Client: A methionine on a helix of my target, the flagellar protein FliT from Burkholderia, lies against both CDR1 and CDR3 of my nanobody.

The target is: MTPLQIIRSLDSLTNAIEVAVAHADWSEAVRAAETRSAFLMALSPDQPDEVHTAIGRMREIDIRISITARETLEALVSEGRKALHETRLATQPPSPGEEVTASRSPSWRSSISRRFAPHMH

The starting nanobody is: QVQLQESGGGLVQPGGSLRLSCAASGFTVSNYVMSWVRQAPGEGREWVSVISPRRGAAYYVDSVKGRFTIARDNVKNTLYLLMDSLKSDDTAVYYCAKIVKLPGGGKKTYWGQGTQVTVSS

The two are predicted to dock like this:
């Protein structure tokens, strides 16, 4: 392979990792990372400076990919907590006390309709 | 001792197909980076494809993408190169290679004896 072909392949594989991480496609992220690792293993050690410069740039991009991975995971965890909380609220039984007071919106609070003269009644 | 023995080469017409095999002994193929490398008459060695350990993520040089497939059979401990849509430019001796990372950061490559592929009308 020419140095230019090596650089293009390295950039393409690195971009595939970043895109996969940003979409939480973890199986693709691992596949692309392992492909890139095997590609680097197959390269001869005697590469021109421009290939070494591209590998250095790849390592800088990997720092950004790691940050993106953490942020993606944190966002997914946050969305899961919200969904779980909303499910629990939707299935929560009415409070025993709500029958006495809850017929009142805030408007019933400013009106004396909450004078619970519960006729009770 | 590491041994690699290629087979499956031969004479084929343009557009034809071949399956190369690399029977490995002395190590488990799926634990190492494995590669196919070819050498055309009067030329240097050109690596063709590489496969990662375990998950088997594969990389191909552009000239063979879509036509060649690298694969393993872990039961037979054998590496394959499935070649379709063969062209005269694919004429070469094909070598199987095991690539090992050495302690201290170097690499060592173990080669088979090669198998001849000739694409001719």
């Amino acid at each position: 392979m020419t140095p230019l072909q090596i650089i293009r392949s390295l950039d393409s594989l690195t971009n595939a990792i970043e895109v996969a991480v940003a979409h939480a496609d973890w199986s693709e992220a691992v596949r692309a990372a392992e492909t890139r690792s095997a590609f680097l293993m197959a390269l001869s050690p005697d590469q021109p400076d421009e290939v070494h410069t591209a590998i250095g740039r790849m390592r800088e991009i990997d720092i950004r990919i790691s940050i993106t991975a953490r942020e993606t995971l944190e966002a997914l965890v946050s969305e899961g907590r919200k969904a779980l909380h909303e499910t629990r609220l939707a299935t929560q039984p009415p409070s025993p006390g709500e029958e006495v007071t809850a017929s009142r919106s805030p408007s019933w609070r400013s009106s004396i309709s909450r004078r619970f003269a519960p006729h009770m009644h | 001792q590491v041994q690699l023995q290629e087979s499956g080469g031969g004479l084929v017409q343009p557009g034809g197909s071949l399956r190369l095999s690399c029977a490995a002994s002395g190590f488990t193929v799926s634990n190492y980076v494995m590669s196919w490398v070819r050498q055309a008459p009067g030329e240097g060695r050109e690596w063709v494809s590489v496969i990662s350990p375990r998950r088997g993520a594969a990389y191909y040089v552009d000239s063979v993408k879509g036509r060649f497939t690298i694969a393993r059979d872990n039961v037979k401990n054998t590496l394959y190169l499935l070649m379709d849509s063969l062209k005269s430019d694919d004429t070469a001796v094909y070598y199987c290679a095991k690539i090992v990372k050495l302690p201290g950061g170097g690499k060592k490559t173990y080669w088979g004896q090669g198998t001849q592929v000739t694409v001719s009308s």

What surrounds that methionine?

Consultant: It is target Met41, and the site stretches from Val30 to Leu43, with Met1, Ser9 and Leu13 alongside. Numbering runs sequentially along each chain, not by an antibody scheme. The structures, and every verdict on whether binding rises, falls or holds, are computed rather than measured.

Client: Nanobody Val33, in CDR1, rests against target Met41. What does V33S do?

Consultant: It is predicted to impair binding severely, and no reliable bound arrangement emerges. Serine is smaller and polar, so it probably deprives the methionine of a hydrophobic partner.

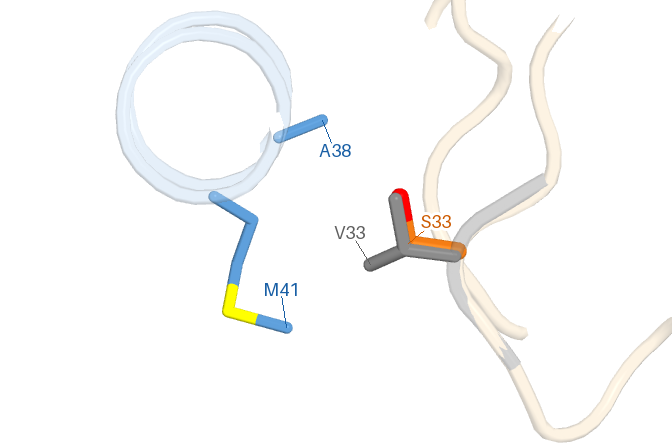
V33S overlaid on the parent's pose, with the old side chain gray, the new one orange, and target Ala38 and Met41 blue. These views use one predicted model apiece and draw its polar contacts as dashes; the text follows the consensus of the predictions, so the two can differ.

Client: Tyr59 in CDR2 hydrogen-bonds to target Ser9 and lies against Leu13, Thr35 and Phe39. How about Y59V?

Consultant: Predicted binding is greatly reduced, leaving the nanobody's placement uncertain. Short, beta-branched valine may be the wrong shape for the surface the ring covers.

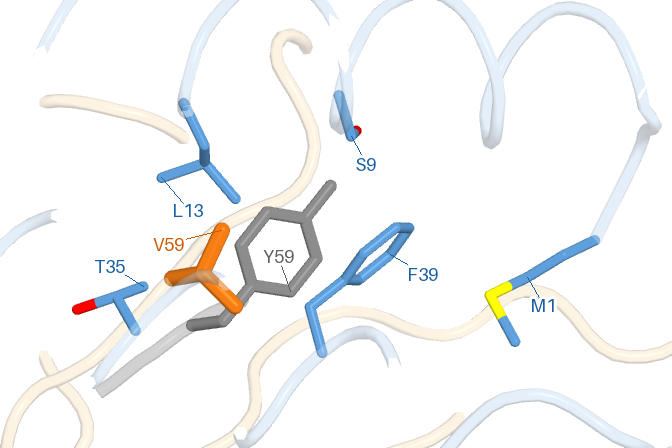
Y59V with target Met1, Ser9, Leu13, Thr35 and Phe39.

Client: Its neighbour Ala58 only grazes target Thr35. What happens with A58T?

Consultant: Predicted binding falls steeply, with no dependable pose. So faint a contact doesn't explain that, though a larger side chain might disturb CDR2 itself.

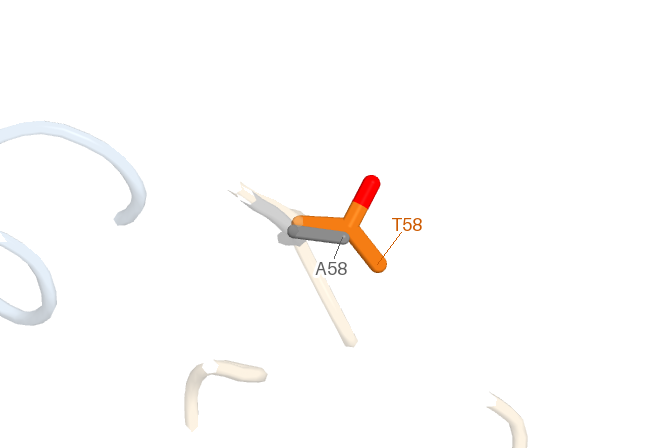
A58T, with no target residue near enough to draw.

Client: Ser52 in CDR2 sits against target Glu34. And S52R?

Consultant: That mutation is predicted to impair binding badly, and the complex is poorly defined. Although arginine complements glutamate in charge, there may be too little room for it so close to the helix.

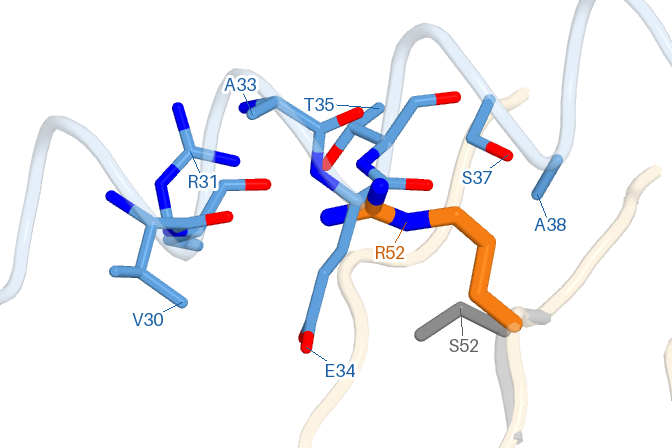
S52R overlaid on the parent's pose, near target residues including Glu34, Thr35 and Ala38.

Client: Thr109 in CDR3 has no consistent contact with the target. Does T109I matter?

Consultant: Yes, predicted binding is much reduced, and no clear pose results. The contacts offer no explanation; an indirect effect on the loop's shape is possible.

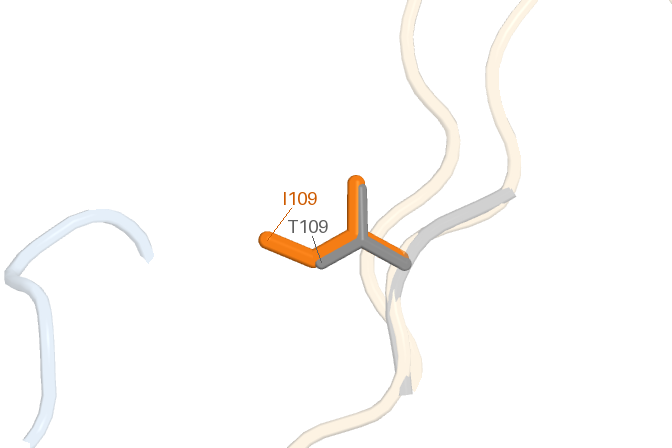
T109I overlaid on the parent's pose, with no target residue near enough to draw.

Client: Back at nanobody Ser52, beside target Glu34, what about S52V?

Consultant: This variant suffers a large loss in predicted binding and cannot be placed with confidence. Since both valine and arginine fare poorly, the position seems to need something small, perhaps with a hydroxyl.

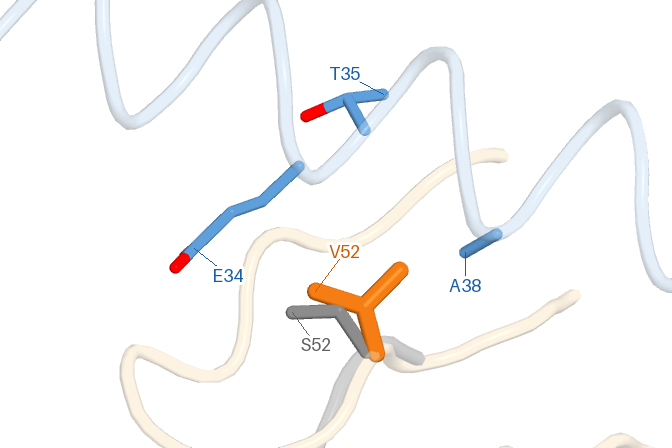
S52V overlaid on the parent's pose, with target Glu34, Thr35 and Ala38.

Client: And V33P, replacing the valine that touches target Met41?

Consultant: Predicted binding drops sharply, with no trustworthy pose. Proline restricts the backbone and lacks an amide hydrogen. Taken with serine, that suggests the position needs both hydrophobic contact and an undisturbed backbone.

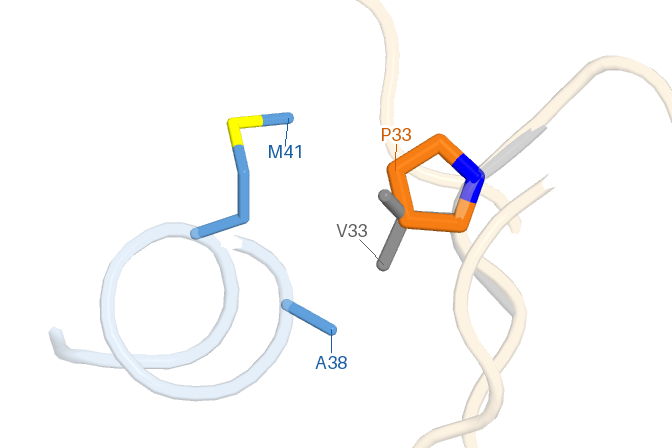
V33P overlaid on the parent's pose, with target Ala38 and Met41.

Client: Lys107 in CDR3 leans on target Met41 and hydrogen-bonds to the backbone of Met41 and Leu43. What does K107W give?

Consultant: A large reduction in predicted binding, and an unresolved interface. A rigid indole probably cannot reach those backbone carbonyls as lysine's flexible, charged tip does.

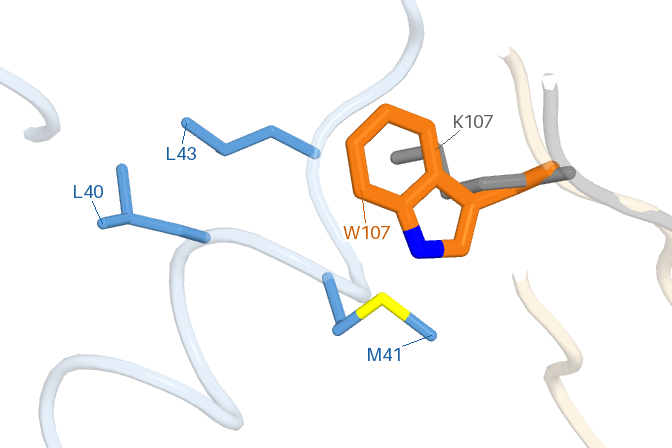
K107W overlaid on the parent's pose, with target Leu40, Met41 and Leu43.

Client: Lys101, in the same loop, also touches target Met41. How does K101M fare?

Consultant: It is predicted to impair binding heavily, and no firm pose appears. Methionine could offer similar packing, so that contact alone doesn't account for the loss. Lysine's charge may matter to the loop.

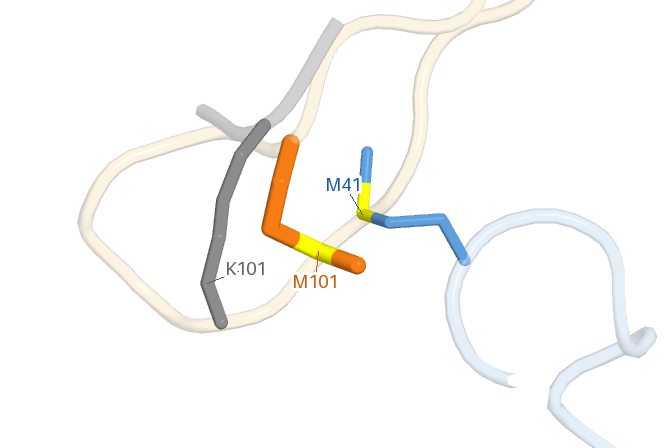
K101M overlaid on the parent's pose, with target Met41.

Client: What about A58Q, at the alanine that brushes target Thr35?

Consultant: Predicted binding is far below the parent's, with the docking uncertain. The contacts again say little, but threonine and glutamine together suggest that this position prefers to stay small.

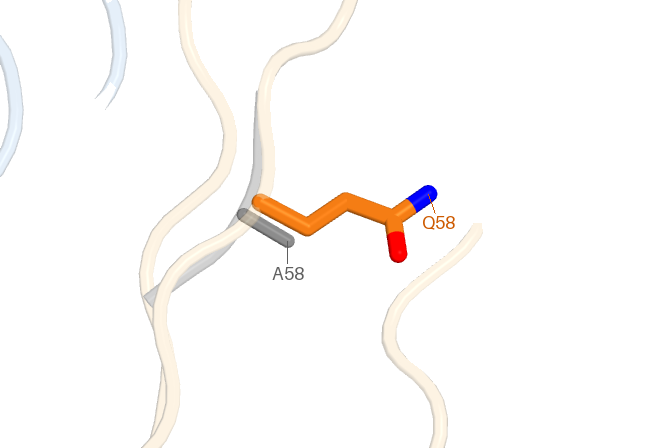
A58Q, with no target residue near enough to draw.

Client: Ile99 in CDR3 nestles against target Met41 and Ala42. And I99F?

Consultant: Predicted binding is strongly reduced, with no credible pose, so the starting design is still the parent. Both side chains are hydrophobic, which points to the ring's size or shape as the likely problem.

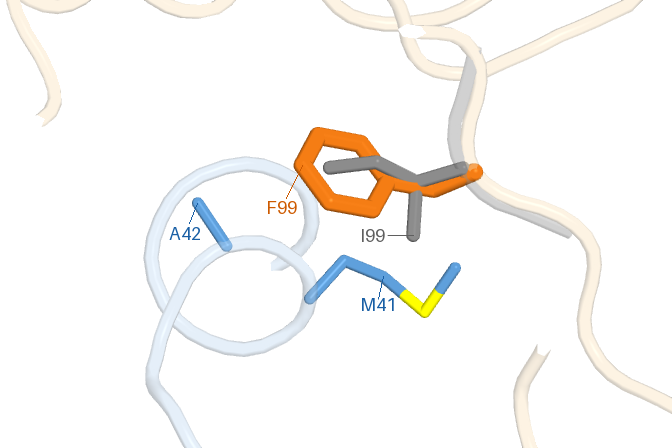
I99F overlaid on the parent's pose, with target Met41 and Ala42.

Client: Ala57 in CDR2 contacts target Glu34 and Thr35. What does A57Y do?

Consultant: It is predicted to improve binding greatly, and this variant becomes the parent. Tyr57 keeps the contact with target Glu34, gives up Thr35, and reaches Val30 and Arg31. The ring probably covers helix surface that alanine is too short to bury.

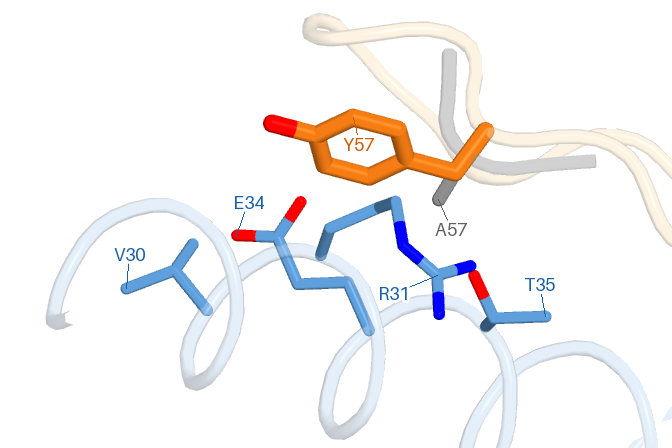
A57Y with target Val30, Arg31, Glu34 and Thr35.

Client: On that parent, what about K107R? The lysine touches target Met41 and bonds to the backbone there and at Leu43.

Consultant: Predicted binding is essentially unchanged, so the parent keeps lysine. Arg107 preserves those contacts and adds a hydrogen bond to the backbone of target Leu40. Either long, positively charged donor seems to serve.

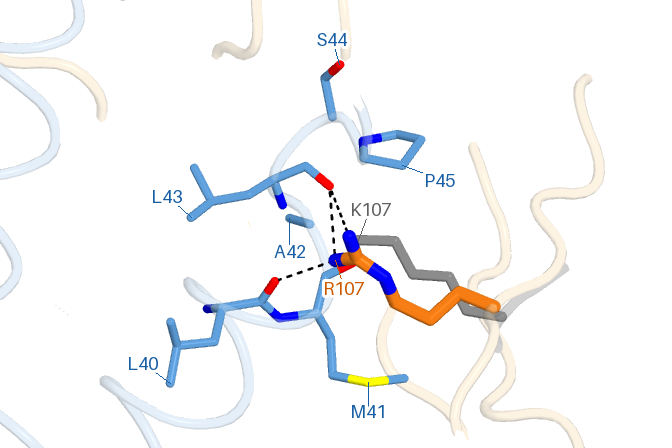
K107R with target residues Leu40 through Pro45.

Client: Nanobody Tyr59 meets target Ser9, Leu13, Thr35 and Phe39. How does Y59S compare?

Consultant: Predicted binding is reduced, and the mutation is not kept. Ser59 loses target Ser9 and Leu13 and only skims Thr35 and Phe39, probably leaving that largely hydrophobic patch underfilled.

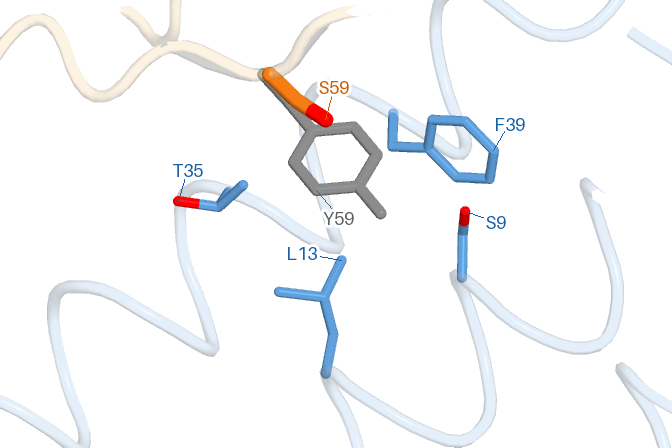
Y59S with target Ser9, Leu13, Thr35 and Phe39.

Client: And Y59L, replacing the same tyrosine on that patch?

Consultant: This one is predicted to improve binding, and it joins A57Y in the parent. Leu59 sits against target Thr35 and Phe39, without the Leu13 contact or the hydrogen bond to Ser9. A well-fitting hydrophobic group seems to count for more than that bond: leucine reaches farther than valine and is less polar than serine. Valine's result comes from the parent without Tyr57, however, so that comparison is imperfect.

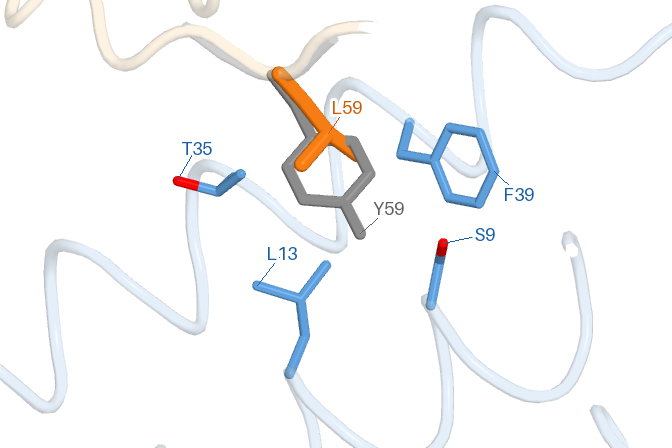
Y59L with target Ser9, Leu13, Thr35 and Phe39.

Client: Arg55 in CDR2 lies along target Val30 and forms a salt bridge with Glu34. What about R55I?

Consultant: Predicted binding is drastically reduced, with no convincing pose, and the parent stands. Isoleucine cannot pair with the glutamate, and losing that attraction is the likely cause.

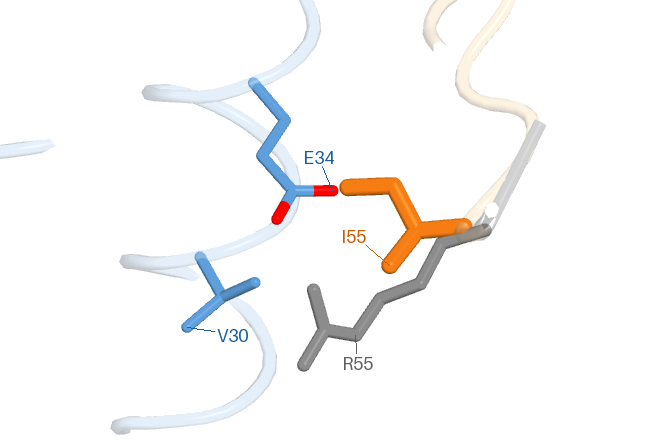
R55I overlaid on the parent's pose, with target Val30 and Glu34.

Client: Which design is best overall?

Consultant: The A57Y/Y59L variant. Its interface is modelled with confidence, and its predicted binding is far better than the starting design's.

Its sequence is: QVQLQESGGGLVQPGGSLRLSCAASGFTVSNYVMSWVRQAPGEGREWVSVISPRRGYALYVDSVKGRFTIARDNVKNTLYLLMDSLKSDDTAVYYCAKIVKLPGGGKKTYWGQGTQVTVSS

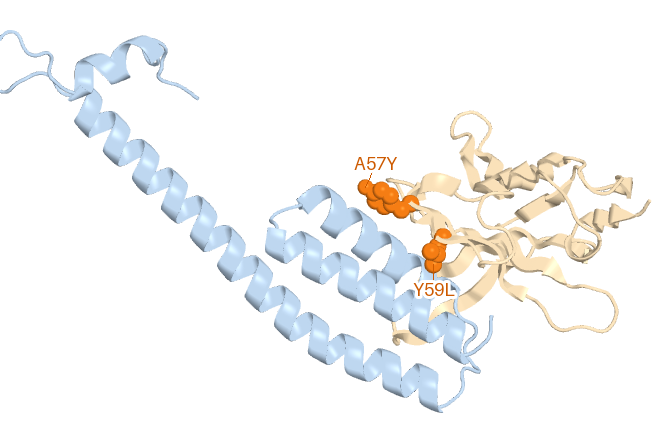
The whole final complex, with the target pale blue, the nanobody pale orange and the A57Y/Y59L side chains as orange spheres.

Client: So what does this target want from a binder?

Consultant: Around target Met41, the predictions favor compact hydrophobic side chains, the nanobody's Val33 and Ile99, together with Lys101. Position 107 suits lysine or arginine, which can donate hydrogen bonds to the target backbone where the helix ends.

Around target Glu34, they favor the nanobody's Arg55 for the salt bridge, a small Ser52, and an aromatic Tyr57 extending to target Val30 and Arg31. Against target Thr35 and Phe39, leucine is the best of the residues tried at nanobody position 59. The nanobody's Trp47 and Val50 add hydrophobic contacts, though no variant tests their importance.

The predictions argue against enlarging nanobody positions 52 and 58, putting aromatic rings at 99 or 107, using serine or proline at 33, shortening 59 to serine or valine, and removing the charge at 55 or 101. They also favor keeping Thr109, even though it makes no lasting contact with the target.